Scientist: An aspartate on one helix of our target, a plasmid stabilisation protein, is gripped by two arginines of the starting antibody Fv.

The target sequence is: MTYEVIITPEAEQQIINLHRYITEKAGNVIADNYANALLDYLDGFSTFPHRGNKRDDIRQGMRVTHFRHRTIIAFAVDSRKVFIVGIYHGGQSYETDFL

The starting Fv is: VH: QVQLVQSGAEVKKPGSSVKVSCKASGGNFSSATLSWVRQAPGQGLEYLGYIRLFVGAPRYNQKFKGRVTITADKSTSTAYMELSSLRSEDTAVYYCARLSIGRLSGDTNDYWGQGTMVTVSS VL: DVVMTQSPLSLPVTLGQPASISCRSSQSLQKGDRLSYLYWFQQRPGQSPRRLIYKASNRDSGVPDRFSGSGSGTDFTLKISRVEAEDVGVYYCMQGVQMPPTFGQGTKLEIK

What surrounds that aspartate?

Colleague: It is D40, salt-bridged to HC R52 and HC R59. HC and LC mark the antibody's heavy and light chains, unprefixed residues are the target's, and numbering is sequential along each chain. In CDR-H2, HC F54 rests against E12, I15, I16 and L39, while CDR-H3 reaches D43 and CDR-L1 meets T47. Every structure and outcome here is computed, not measured.

Scientist: What happens with HC S30K and HC F54R?

Colleague: The variant scores far below the start and has no reliable placement on the target. HC S30 only grazes E12, so the likelier cause is putting a charge where the phenylalanine ring covers a largely hydrophobic patch.

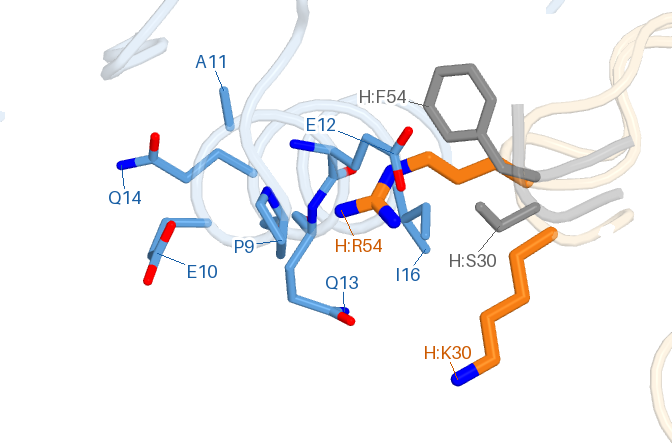
HC F54R and HC S30K near E12 and I16, with old side chains gray, new ones orange and target residues blue. In every panel, a dashed line is a polar contact in that particular model; some don't hold up in repeat predictions, and the text doesn't count them.

Scientist: And HC R59N with LC D33N?

Colleague: That is far inferior by the score, with no dependable pose. Asparagine cannot keep the salt bridge from HC R59 to D40, a plausible cost, though altering LC D33 against T47 may also matter.

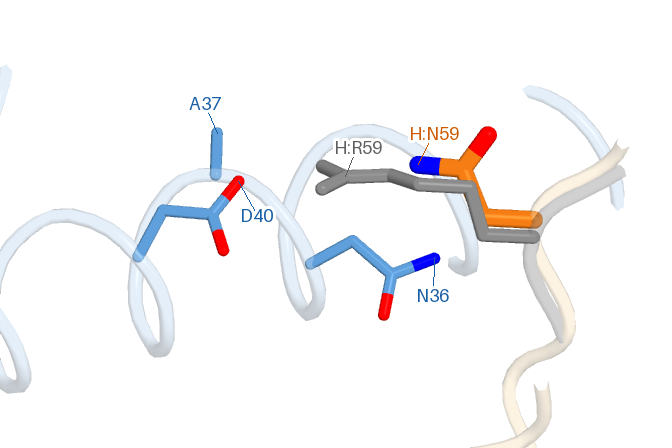
HC R59N with target N36, A37 and D40.

Scientist: How about HC V55I and HC G56S?

Colleague: They score far below the start, leaving the docking uncertain. HC V55 lies against I15 and H19, and HC G56 skims D32. Extra bulk may not fit, or the loop may need glycine's backbone freedom.

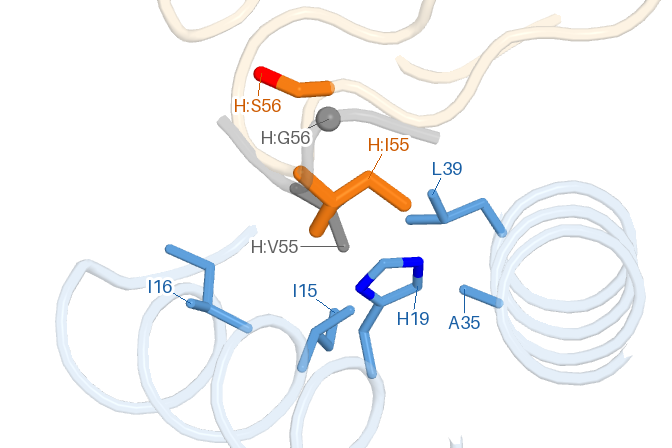
HC V55I and HC G56S near target I15 and H19.

Scientist: What of HC S31K, HC R103Y, HC L104I and LC D33P together?

Colleague: This step scores above the start and becomes the parent sequence, the base for further substitutions. HC Y103 and HC I104 make backbone hydrogen bonds to D43, where the arginine merely packed and the leucine had no lasting contact. LC 33 shifts from T47 to F48, a suitable nonpolar partner for proline, while HC 31 still just brushes E12. Hydrogen bonds also appear from LC Y37 to D43 and from HC R52 to the N36 backbone. No single substitution can take the credit.

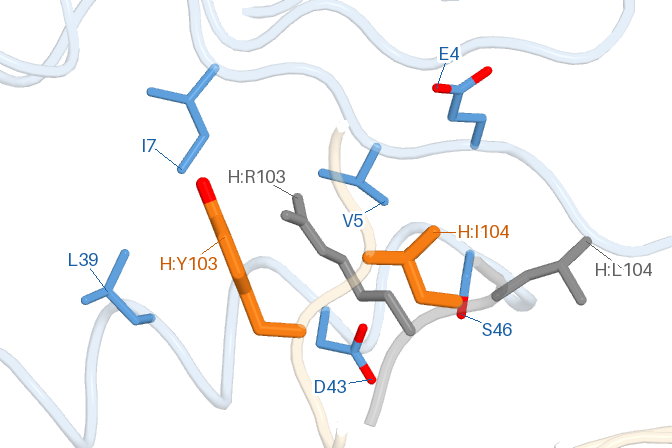
HC R103Y and HC L104I near target I7, L39 and D43.

Scientist: What do HC G102T and LC P101L do?

Colleague: They score about level with the parent sequence and are not kept. Threonine packs against D43, which glycine hardly reached, and HC Y103 adds contacts with T2, V5 and S46. LC 101 stays off the target. More contacts need not mean a better design.

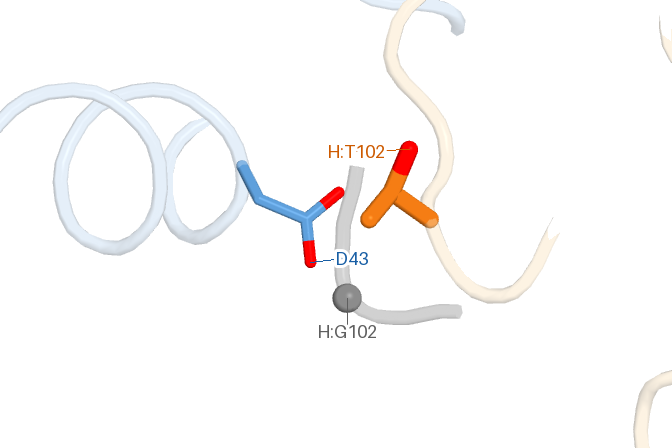
HC G102T beside target D43.

Scientist: And HC A57L with HC G102Q?

Colleague: By the score that is far inferior, and no clear pose emerges. HC A57 sits against D32 with its backbone bonded to N36, so leucine may crowd the helix. Glutamine near D43 could contribute, although threonine is tolerated there.

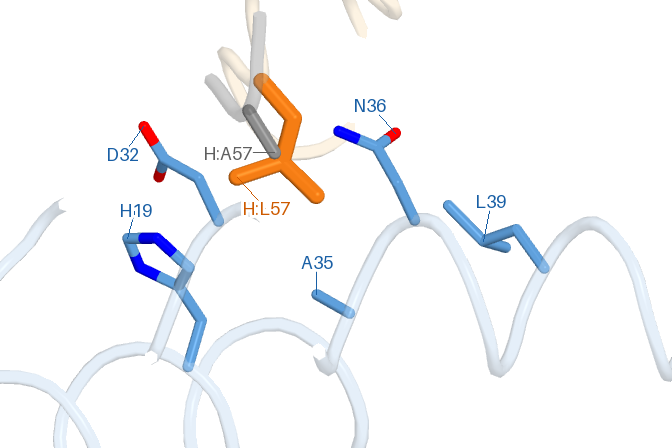
HC A57L near target D32, A35 and N36.

Scientist: Suppose we combine HC A57N, LC P33L, LC Y37D and LC K55H.

Colleague: The result scores far below the parent sequence and cannot be placed with confidence. The original residues meet D32, N36, F48 and D43. Among several possible causes, LC Y37D replaces a hydrogen-bond donor to D43 with a like charge.

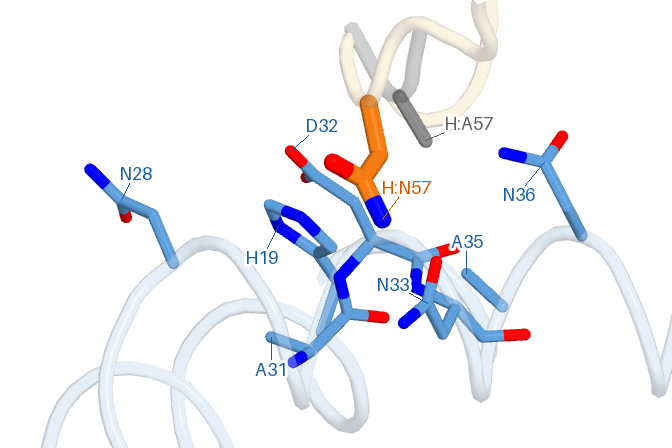
HC A57N near target H19, D32 and N36.

Scientist: What about HC Y103R with LC L35I?

Colleague: It scores below the parent sequence. HC 103 keeps its backbone bond to D43, LC 35 still touches T47, and HC I104 gains packing on D43. However, LC Y37 loses its hydrogen bond to D43, which may explain the decline.

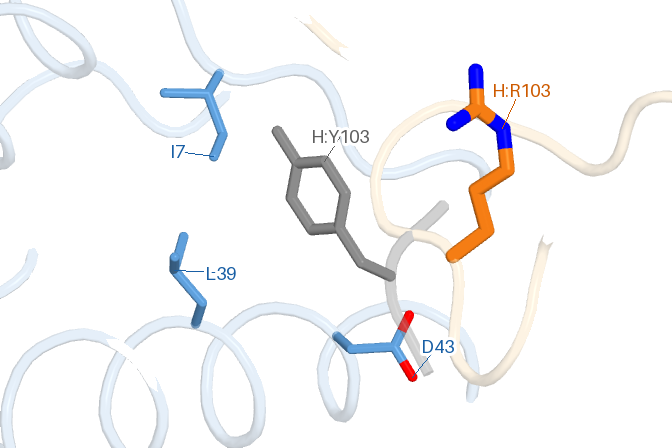
HC Y103R with target I7, L39 and D43.

Scientist: And HC A57N paired with HC S105F?

Colleague: That pair is far inferior by the score, without a trustworthy pose. Enlarging HC A57 is again a suspect, but phenylalanine could also collide with the strand from V5 to I7, which the serine only skims.

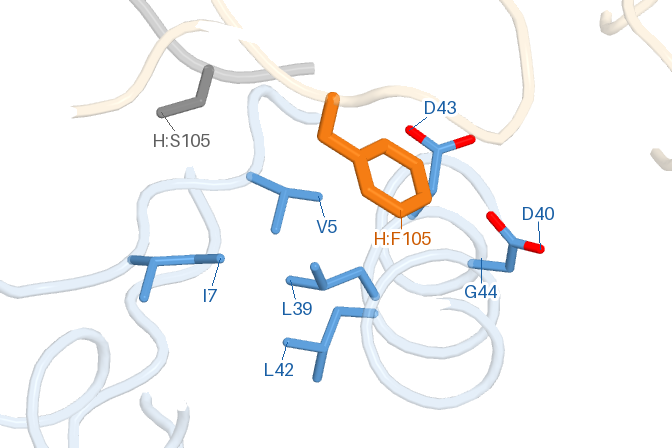
HC S105F near target V5, I7 and L39.

Scientist: How do HC G102Y and HC Y103W fare?

Colleague: They score far below the parent sequence, and the complex is unresolved. Two bulkier neighbours may stop CDR-H3 from bringing its backbone up to D43.

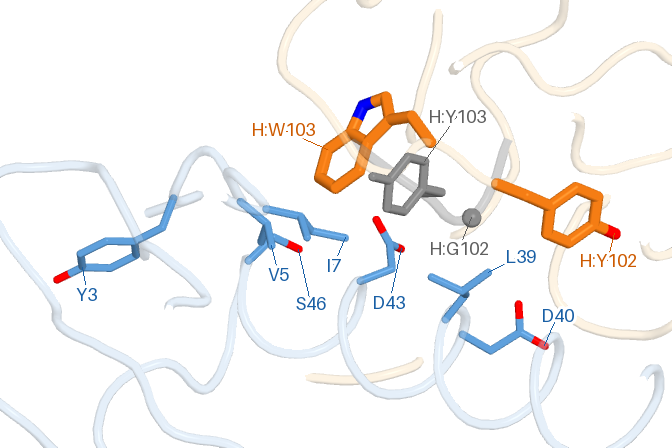
HC Y103W and HC G102Y near target V5, I7 and D43.

Scientist: What follows from HC R52Q and HC Y103R?

Colleague: The variant scores far below the parent sequence, with no settled placement. HC R52 hydrogen-bonds to both the side chain and backbone of N36, lies against L39 and pairs with D40. Glutamine is shorter and neutral. Since HC Y103R accompanies a milder loss alongside LC L35I, HC R52Q probably does much of the damage.

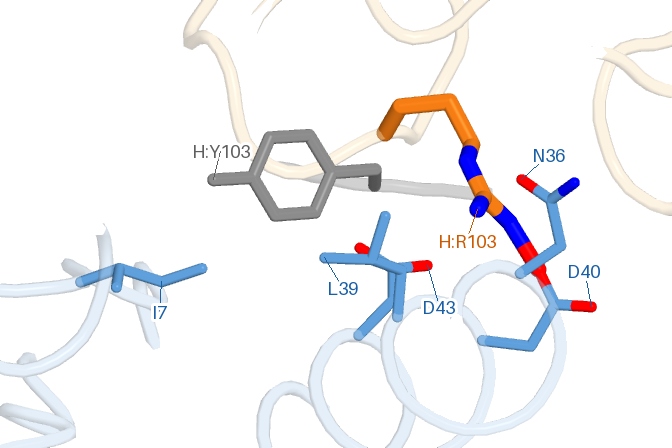
HC Y103R near target L39, D40 and D43.

Scientist: And HC P58T with LC R34G?

Colleague: This step is superior by the score and becomes the parent sequence. Proline only packed against D32, whereas threonine, with its hydroxyl and free backbone amide, hydrogen-bonds to it through side chain and backbone, keeping the bond to N36. LC 34 gives up faint contact with M1 and T2, and CDR-H3 gains packing on T2, S46 and D43. The D32 bonds are a plausible explanation, though the substitutions are not separated.

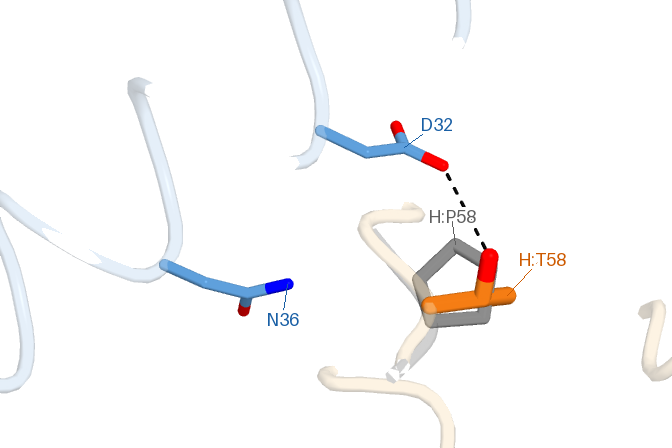
HC P58T with target D32 and N36.

Scientist: What comes of HC Y50T and HC I104P?

Colleague: They score above the parent sequence, and both carry forward. HC 50 loses a slight touch on N36, and HC 104 loses its packing on V5, I7, L39 and D43 along with its backbone bond to D43. HC Y103 trades T2, S46 and its own D43 bond for L39, while LC P33 gains a backbone bond to T47. Proline may reshape the loop, but the contacts do not readily explain the gain.

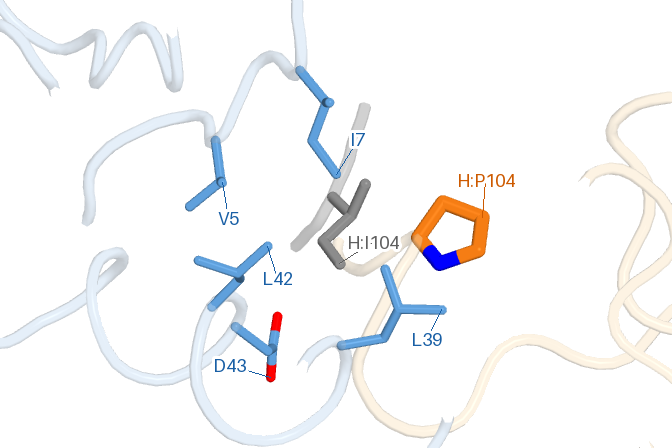
HC I104P near target V5, I7, L39 and D43.

Scientist: How about LC G32S and LC S36N?

Colleague: The score is essentially unchanged, so the parent sequence stays. The new serine hydrogen-bonds to T47 where glycine had no stable contact, and LC 36 remains unengaged. That bond may simply replace one to water.

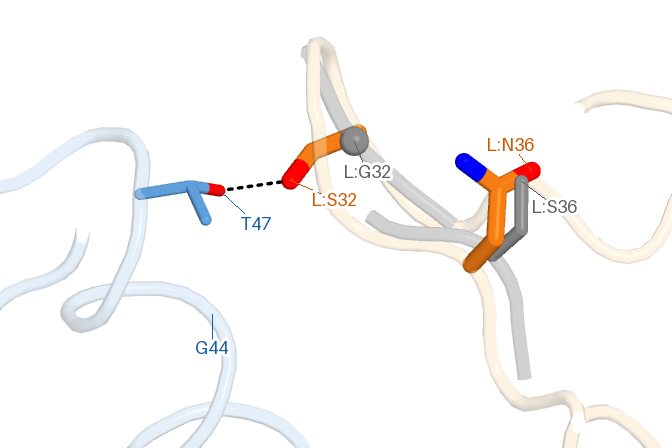
LC G32S and LC S36N with target G44 and T47.

Scientist: And HC A57K, HC R59Y, HC Y103F and LC L35N together?

Colleague: These are far inferior by the score and yield no convincing pose. They enlarge the residue against D32, remove a salt bridge to D40, take the hydroxyl off the ring on I7 and L39, and make the leucine on T47 polar. The first two echo earlier losses, but the blame cannot be divided.

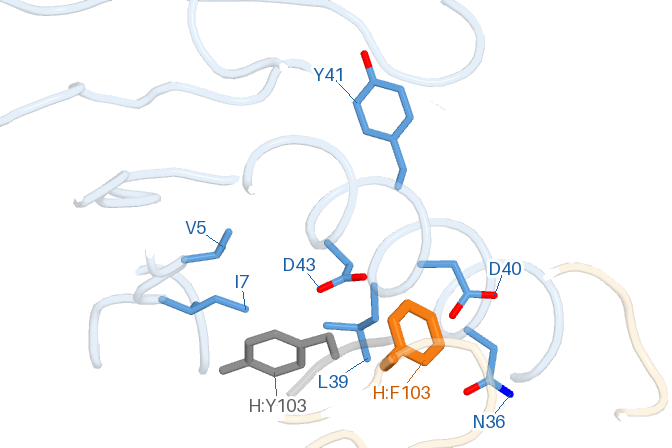
HC Y103F near target I7, L39 and D43.

Scientist: What do HC S100P and HC P104I give?

Colleague: They score about the same as the parent sequence and are not adopted. Neither position holds the target before or after, and LC P33 loses its bond to T47. Isoleucine does not recover its old contacts here, and proline at HC 104 seems dispensable, at least alongside HC P100.

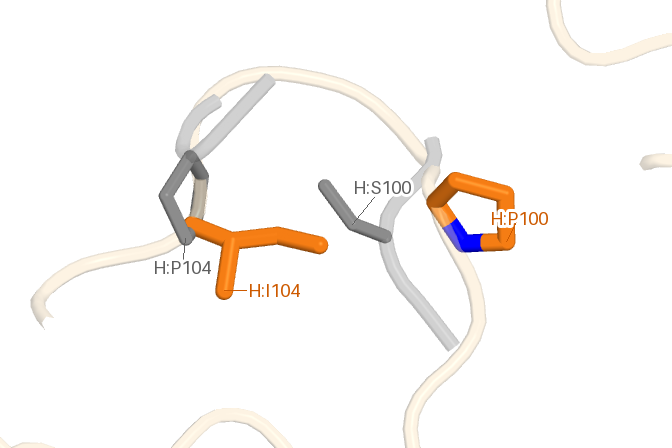
HC P104I and HC S100P, with no target residue near enough to draw.

Scientist: And HC Y103W with LC K55P?

Colleague: That scores far below the parent sequence. Tryptophan leaves the tyrosine's place on I7 and L39 and only grazes D43. Proline removes the salt bridge that LC K55 now makes with D43, and the bond from LC P33 to T47 also goes. Lost packing, lost charge pairing or both could be responsible.

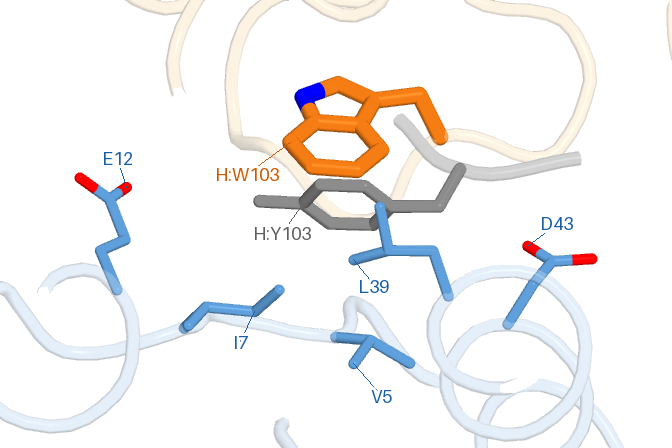
HC Y103W near target I7, L39 and D43.

Scientist: What about HC R52K and HC G56R?

Colleague: By the score they are far inferior, with no reliable docking. Lysine keeps the charge but lacks arginine's branched tip, which probably helps engage N36 and D40 at once. Replacing HC G56 beside D32 is also suspect, given the earlier loss involving serine there.

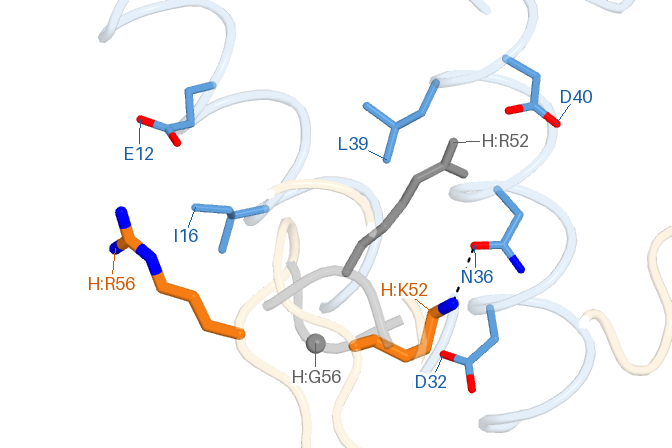
HC R52K and HC G56R near target D32, N36 and D40.

Scientist: Which design is best overall?

Colleague: It carries HC S31K, HC Y50T, HC P58T, HC R103Y, HC L104P, LC D33P and LC R34G. It scores far above the start, and its predicted interface is moderately confident.

Its sequence is: VH: QVQLVQSGAEVKKPGSSVKVSCKASGGNFSKATLSWVRQAPGQGLEYLGTIRLFVGATRYNQKFKGRVTITADKSTSTAYMELSSLRSEDTAVYYCARLSIGYPSGDTNDYWGQGTMVTVSS VL: DVVMTQSPLSLPVTLGQPASISCRSSQSLQKGPGLSYLYWFQQRPGQSPRRLIYKASNRDSGVPDRFSGSGSGTDFTLKISRVEAEDVGVYYCMQGVQMPPTFGQGTKLEIK

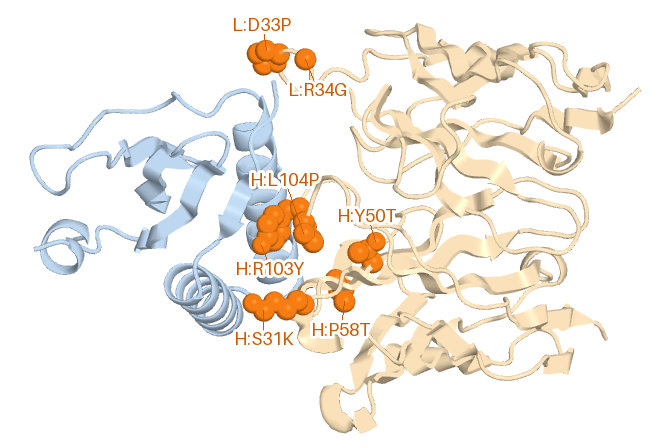
The final complex, with the target pale blue, the binder pale orange and side chains changed from the start as orange spheres.

Scientist: So what does this target want from a binder?

Colleague: The predictions favor positive charges and hydrogen-bond donors for its acidic residues: HC R52 and HC R59 for D40, HC K31 for E12, HC T58 for D32, and LC Y37 and LC K55 for D43. They also favor aromatic rings on its hydrophobic surface, with HC F54 on I15, I16 and L39, and HC Y103 on I7 and L39. Nonpolar LC P33 and LC L35 cover F48 and T47.

Because substitutions always come in groups, single-position rules remain inferences. Still, the predictions favor keeping HC G56 and HC A57 small, and avoiding a charge at HC 54, tryptophan at HC 103, or the loss of any side chain that pairs with D40 or D43.